User: An arginine sits on a loop beside a patch of hydrophobic side chains in this target, a nonstructural protein from Microviridae sp., or possibly one domain of it. The binder is a nanobody.

Target: MVLNAYSIYDVKAANYRTPFFCSTNGMATRMFSDLAADQQSIVFKHPDDFKLYFIGTFDDYSGELDRVNVPEFLATASDFMAKA

Starting design: EVQLLESGGGLVQAGDSLRLSCAASGRTFIIYAMGWFRQAPGKEREFVAAIETSSGTTYYADSVKGRFTISRDNAKNTVYLQMNSLKPEDTAIYYCAAEHLLLAGDPLDQSNYMYWGQGTQVTVSS

In silico complex, binder last:
């Protein structure tokens, strides 16, 4: 099965966090939204500083890892919090 | 949410051993790694050891390498720190910490740990 690889960019640390894998962008976005809603989370406290990127794919059958040339922006954590 | 509960601290003599436990509860499936940090009076909190839940990869501070061993019981969501050949300079409050899967980074950097226990005192008398 081909899994999508994602990472959260921390603007203040100027780095990408350890990658995680999901089957779809929707699932990755939901996990990120849940993290942004968790009051224990630094993402909840500083939602403008954390950005979700798609960075490639991983095939769990073959072990092949394919990266994109440039991380693809999906969302900023504040996108899930600034509702009316 | 994840809660961490440390146990096993106490007063021992130099050269003795202690085993610390940290039990995780709640949404434990999001834990990427668990680790131990310690803080002596008047000192900054420092990294001791960590273990990644899936890979089992372990990390140790140079000051404890060869004396301390971190291990994990996946079925119980519990990590252990076996502390052998204890020295007075090992005296500190020992904190259990956990990295969230989405926020994981350098296991030596305490700022990457989202969840923290209340701490357990270890005192090593000479």
């Amino acid at each position: 099965m081909v899994l999508n690889a994602y990472s959260i960019y921390d603007v203040k640390a100027a780095n990408y966090r350890t990658p995680f894998f999901c089957s779809t962008n929707g699932m990755a976005t939901r996990m990120f939204s849940d993290l942004a809603a968790d009051q224990q989370s630094i993402v909840f406290k500083h939602p403008d500083d954390f950005k979700l990127y798609f960075i490639g794919t991983f095939d769990d059958y073959s072990g092949e890892l394919d990266r994109v040339n440039v991380p693809e922006f999906l969302a900023t954590a504040s996108d899930f919090m600034a509702k009316a | 949410e994840v809660q961490l509960l440390e146990s096993g601290g106490g007063l021992v003599q130099a050269g003795d051993s202690l085993r610390l436990s940290c039990a995780a509860s709640g949404r434990t499936f999001i834990i990427y790694a668990m680790g131990w940090f310690r803080q002596a009076p008047g000192k900054e909190r420092e990294f001791v050891a960590a273990i990644e839940t899936s890979s089992g990869t372990t990390y140790y501070a140079d000051s404890v390498k060869g004396r301390f061993t971190i291990s994990r019981d996946n079925a119980k969501n519990t990590v252990y720190l076996q502390m052998n050949s204890l020295k007075p300079e090992d005296t500190a409050i020992y904190y259990c910490a956990a990295e969230h899967l989405l926020l994981a980074g350098d296991p030596l950097d305490q700022s990457n740990y989202m969840y923290w226990g209340q701490g357990t005192q270890v005192t090593v008398s000479s």

How do they meet?

Reply: Mostly through CDR3. With each chain numbered sequentially, binder L102 nestles among target I8, F20, M31, F32 and L35, while L103 rests against target L35, V43 and F50. Binder N112 and the L103 backbone hydrogen-bond to that arginine, R17, and binder A104 bonds to target T18. The structures are computed rather than measured, and every verdict on binding comes from a predicted score for the interface.

User: Each step modifies the incumbent, the best design so far. What comes of L101M with L102V in CDR3?

Reply: The pair scores far below the start, which stays the incumbent. L101 lies against target F20 and L102 fills the hydrophobic patch, but the variant cannot be placed reliably. Valine may be too short for the patch, though methionine could share the blame.

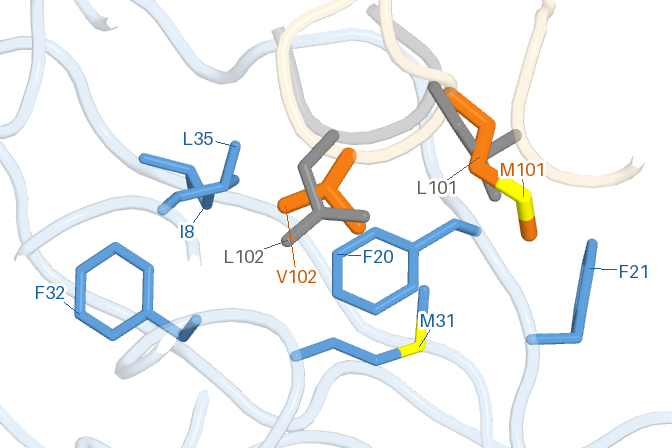
L101M and L102V near target I8, F20, M31, F32 and L35, with old side chains gray, new ones orange and target residues blue. Each close-up shows one of several predicted models, with close polar atoms joined by dashes; the discussion ignores those that don't recur across predictions.

User: And L101G with L102V?

Reply: This also scores far below the incumbent, with no dependable pose. Glycine removes the side chain that meets target F20 and probably loosens the loop. L102V is common to both steps, making it a suspect, but it is not tested alone.

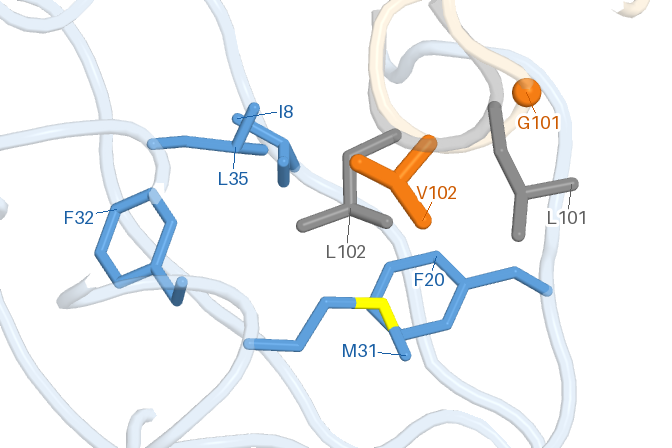
L101G and L102V beside target I8, F20, M31, F32 and L35.

User: What about T57S in CDR2 and G105L in CDR3?

Reply: Together they score above the incumbent and are carried forward. Position 57 has no lasting target contact either way. G105 only grazes target T18, whereas leucine brushes N15, Y16, R17 and T18, and binder R27 gains a salt bridge to target D34. The wider coverage may help, but neither replacement is isolated.

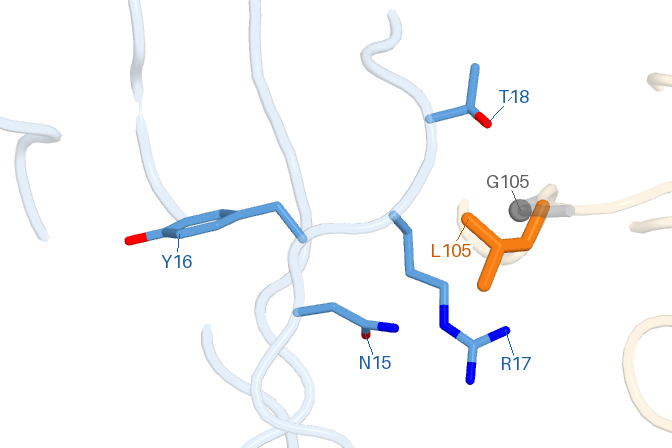
G105L alongside target N15, Y16, R17 and T18.

User: How do M114T and Y115P fare, at the end of CDR3?

Reply: They score above the incumbent, and both stay. Methionine lies against target L35, D38 and S41; threonine keeps S41 and hydrogen-bonds to D38. Proline gives up the tyrosine's bond to D38, and binder L103 trades target V43 for I42. A small hydroxyl side chain plausibly suits this polar edge, and proline may steady the loop.

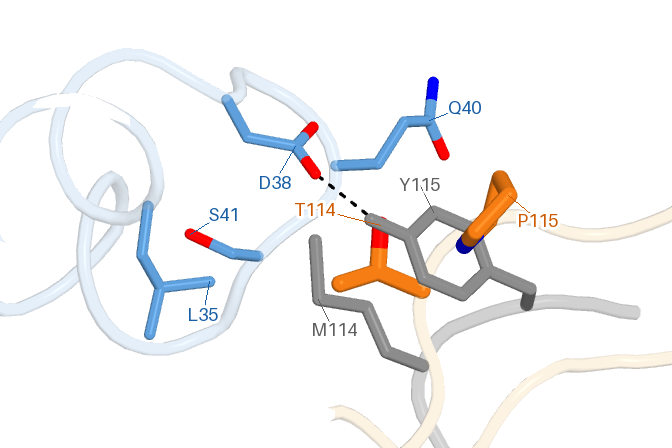
M114T and Y115P near target L35, D38, Q40 and S41.

User: What happens with S54R in CDR2 and S111W in CDR3?

Reply: The result scores above the incumbent and takes its place. Position 54 makes no persistent contact as serine or arginine. S111 just reaches target I42, while tryptophan settles against it, and binder L103 picks up target V43 and F50. Covering isoleucine with a broad ring is a likely benefit, although R54 could contribute indirectly.

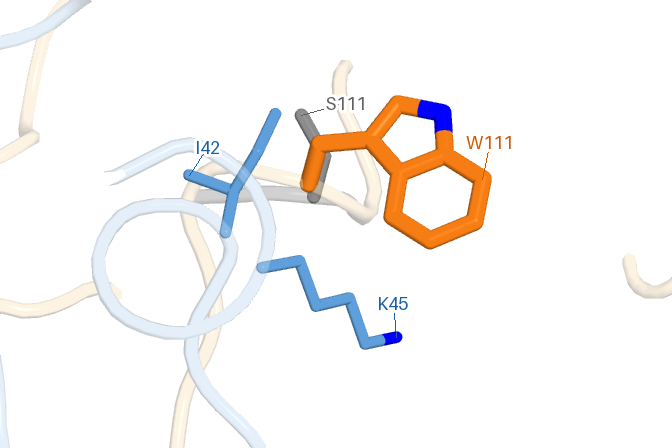
S111W beside target I42 and K45.

User: Suppose the replacements are L101A and T114A?

Reply: That design scores far below the incumbent, and its position on the target is uncertain. Alanine has little to offer target F20 in leucine's place, and it lacks the hydroxyl with which T114 bonds to D38. Either loss could matter.

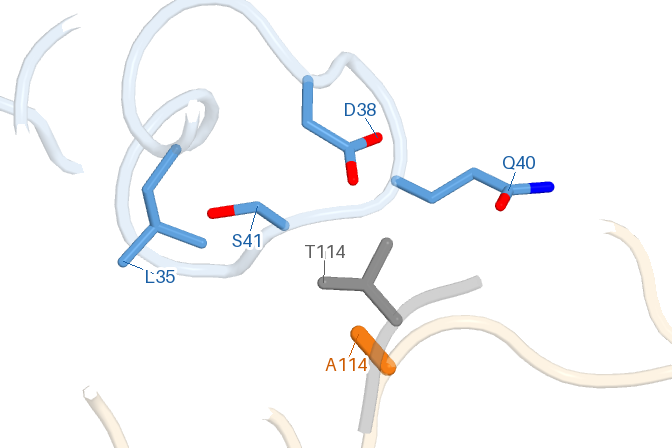
T114A near target L35, D38, Q40 and S41.

User: What do R27Y in CDR1 and N112W in CDR3 do?

Reply: They score far below the incumbent. Binder R27 no longer has a stable contact in the incumbent, and tyrosine only skims target M27 and M31. W112 exchanges the hydrogen bond to target R17 for packing against R17, I42 and F50, while binder L103 and W111 both lose I42. The new ring may be displacing its neighbours.

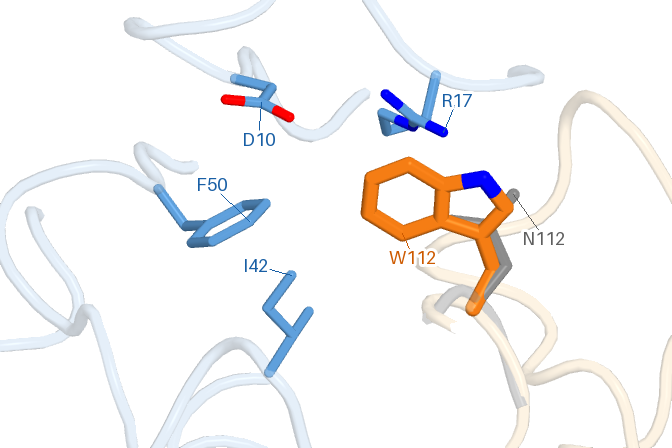
N112W among target D10, R17, I42 and F50.

User: And L105I with N112F?

Reply: The variant scores far below the incumbent. Isoleucine leans on target R17 much as leucine now does. F112 meets R17 and I42 but cannot make asparagine's hydrogen bond, and binder L103 loses both its backbone bond to R17 and its contact with I42. Nonpolar contact may be poor compensation for those bonds.

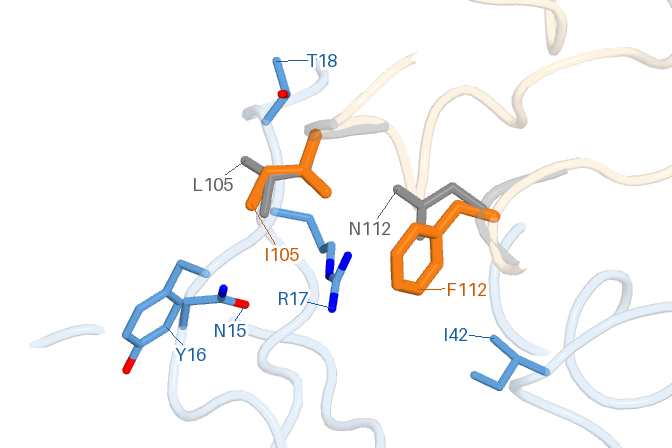
L105I and N112F near target N15, Y16, R17, T18 and I42.

User: Where do W111Y and T114L land?

Reply: They score below the incumbent. Tyrosine still covers target I42, and leucine still meets D38, Q40 and S41, but the hydrogen bond to D38 disappears and binder L103 loses target V43 and F50. The smaller ring or the greasy side chain beside an acid could be responsible.

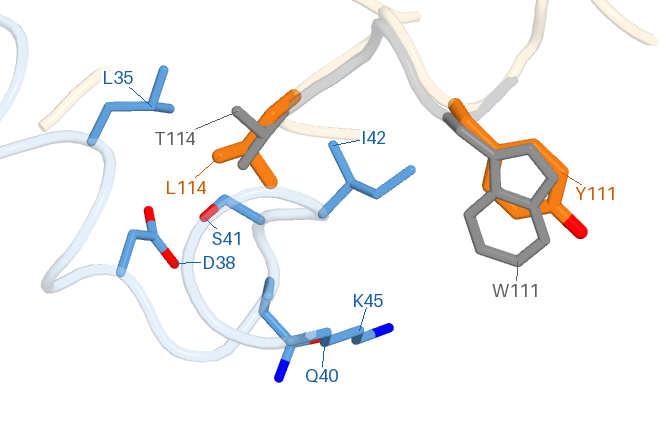
W111Y and T114L near target D38, Q40, S41 and I42.

User: What about H100S with P115Y, which restores the original tyrosine?

Reply: This combination scores far below the incumbent. Where proline only grazes target Q40, tyrosine rests on it and bonds to D38. Serine, however, keeps little of histidine's contact with target L35. Binder Y32 also loses target T18, L102 loses F32 and L103 loses I42, suggesting that the whole loop sits less well.

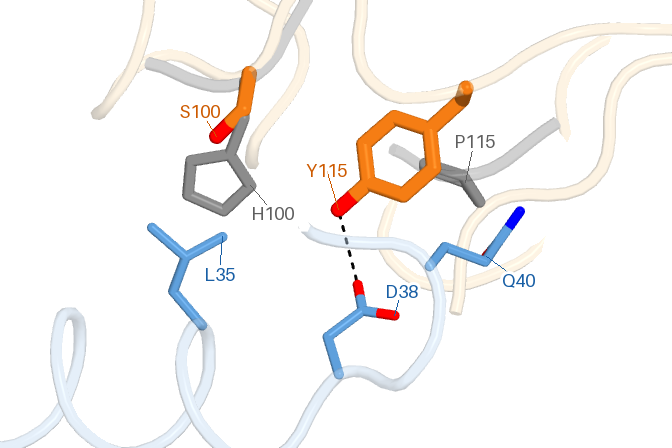
H100S and P115Y beside target L35, D38 and Q40.

User: How about L101V and L105F?

Reply: The pair scores below the incumbent. Valine has only glancing contact with target T18, F20 and M31, where leucine lies firmly against F20. Phenylalanine keeps target R17 and adds N15. Valine's shorter reach may cost more than the ring supplies.

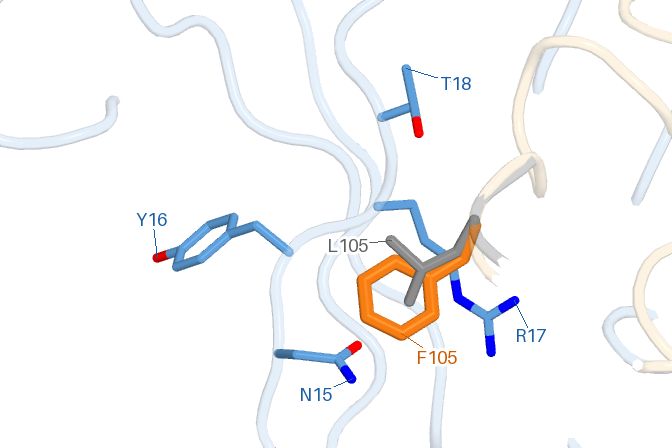
L105F alongside target N15, Y16, R17 and T18.

User: What follows from L103F and T114R?

Reply: A design that scores far below the incumbent and has no trustworthy pose. L103 fits among target L35, I42, V43 and F50, where a rigid ring may be too large. Arginine could in principle pair with target D38, but it is much longer than the threonine that bonds there.

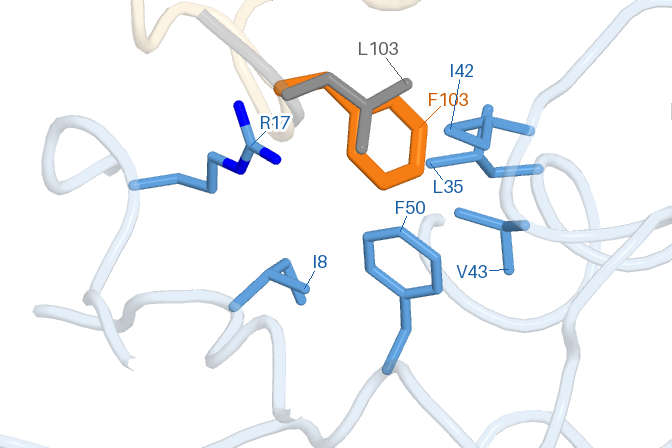
L103F, with the variant laid onto the incumbent's pose, among target I8, R17, L35, I42, V43 and F50.

User: And N112S with Y113K in CDR3?

Reply: These score far below the incumbent, leaving the binding geometry unresolved. Serine may be too short to reproduce the bond from N112 to target R17. Y113 has only marginal contact with target Q40, so any cost of lysine there may come from the loop's own shape.

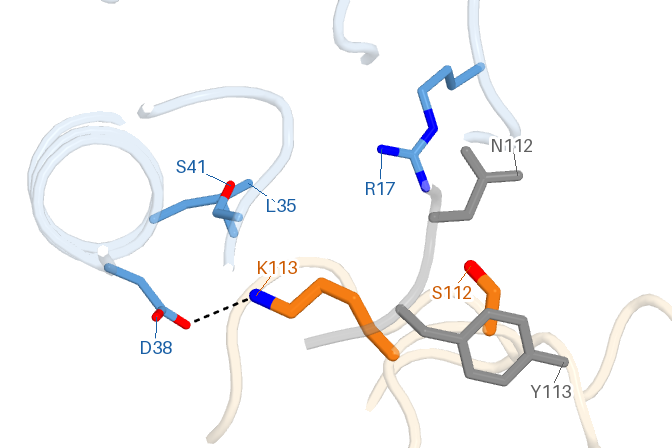
N112S and Y113K near target R17, L35, D38 and S41.

User: What is the effect of R27N and L103A?

Reply: The variant scores far below the incumbent, and no convincing complex emerges. Binder R27 has no regular partner to lose, while alanine removes most of the side chain touching target L35, I42, V43 and F50. An unfilled hydrophobic hollow is the likelier explanation, though it is not isolated.

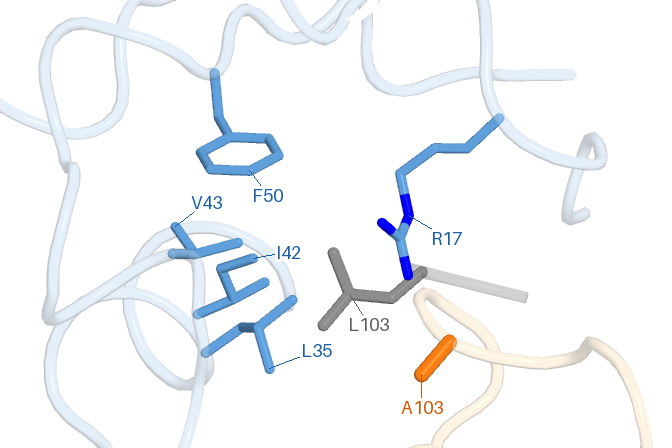
L103A among target R17, L35, I42, V43 and F50.

User: How does R27Y do when paired with P115Q?

Reply: It scores far below the incumbent here too, without a reliable placement. Binder R27 makes no steady contact and P115 only brushes target Q40, so the contacts do not explain this result.

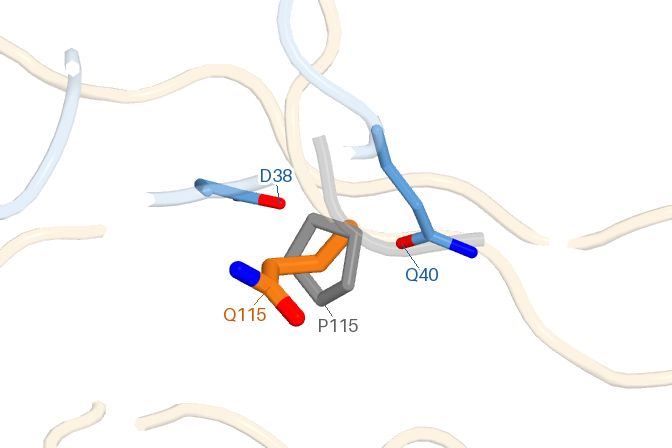
P115Q, with the variant laid onto the incumbent's pose, near target D38 and Q40.

User: What about L105Y and Y113L?

Reply: Together they score far below the incumbent, and the pose is uncertain. Tyrosine replaces the leucine lying along target R17, and Y113 gives up a ring that scarcely reaches Q40. Both steps that replace Y113 lose a dependable pose, hinting at a structural role, but each includes another change.

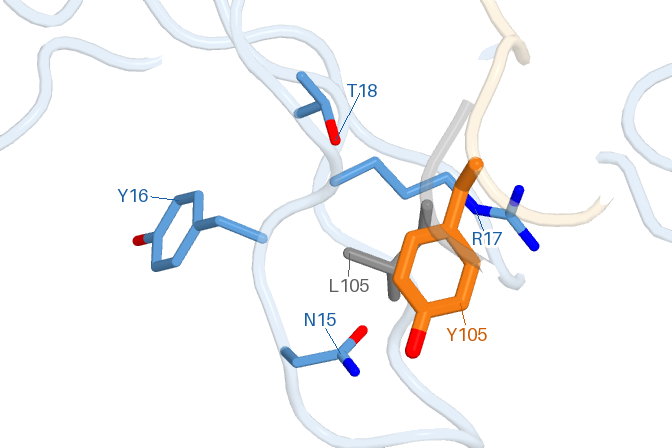
L105Y alongside target N15, Y16, R17 and T18.

User: And L102E with L105A?

Reply: This scores far below the incumbent, with no credible pose. Glutamate would put a charge where leucine sits among target I8, F20, M31, F32 and L35, which is usually costly. Alanine also shortens the side chain that covers target R17.

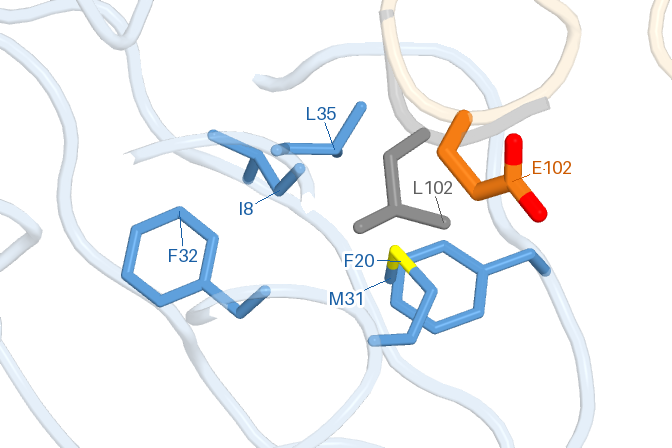
L102E among target I8, F20, M31, F32 and L35.

User: What do N112Y and T114V give?

Reply: The pair scores about level with the incumbent, which stays. Tyrosine gives up the bond to target R17 but lies against R17, I42 and F50 and hydrogen-bonds to D10. Valine keeps target Q40 and S41 while losing D38, and binder L103 loses I42. The new contacts may offset the losses, so neither original hydrogen bond appears indispensable, and a ring at 112 can be tolerated.

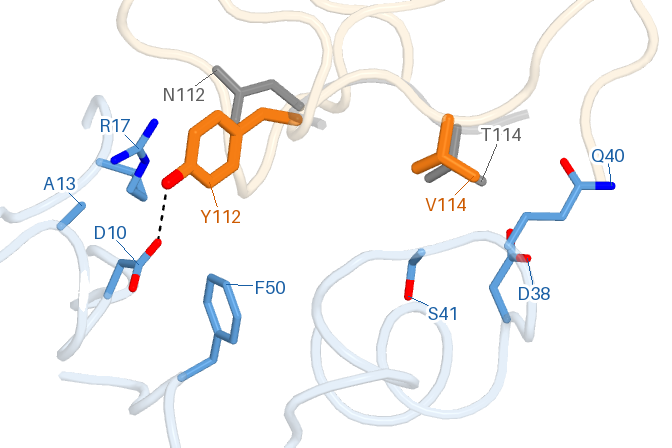
N112Y and T114V near target D10, R17, D38, Q40, S41 and F50.

User: Which design is best overall, and what does this target want?

Reply: The best carries S54R, T57S, G105L, S111W, M114T and Y115P. It scores far above the start, with a confidently predicted interface.

Final design: EVQLLESGGGLVQAGDSLRLSCAASGRTFIIYAMGWFRQAPGKEREFVAAIETRSGSTYYADSVKGRFTISRDNAKNTVYLQMNSLKPEDTAIYYCAAEHLLLALDPLDQWNYTPWGQGTQVTVSS

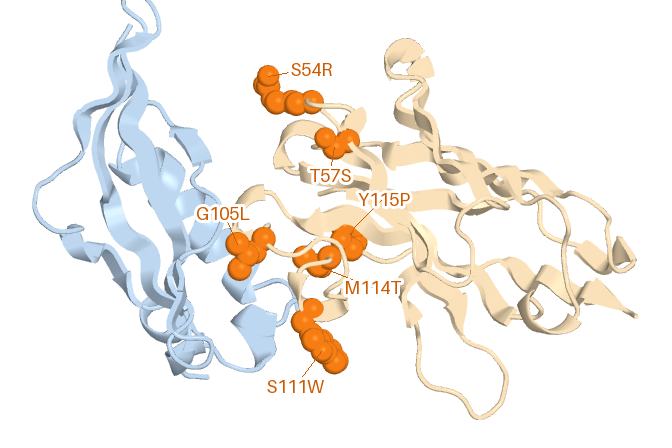
The whole final complex, with the target pale blue, the binder pale orange and side chains that differ from the start shown as orange spheres.

The predictions favor a leucine-rich CDR3 on the target's hydrophobic patch: binder L101 against F20, L102 among I8, F20, M31, F32 and L35, and L103 among L35, I42, V43 and F50. Backbone bonds from binder L103 and A104 to target R17 and T18 hold the loop alongside, with binder H100 against target L35 and Y32 against T18.

Around that core, they favor leucine at binder 105 along target R17, tryptophan at 111 over I42, and a small polar threonine at 114 by D38, followed by proline. Position 112 seems to suit a side chain that can bond to the target, either asparagine to R17 or perhaps tyrosine to D10.

The changes to avoid are shrinking the three core leucines, a charge at 102, a ring at 103, and tryptophan or phenylalanine at 112. Replacing binder H100, Y113 or R27 also accompanies much weaker predicted binding. Because every step pairs two replacements, these preferences for single positions remain inferences.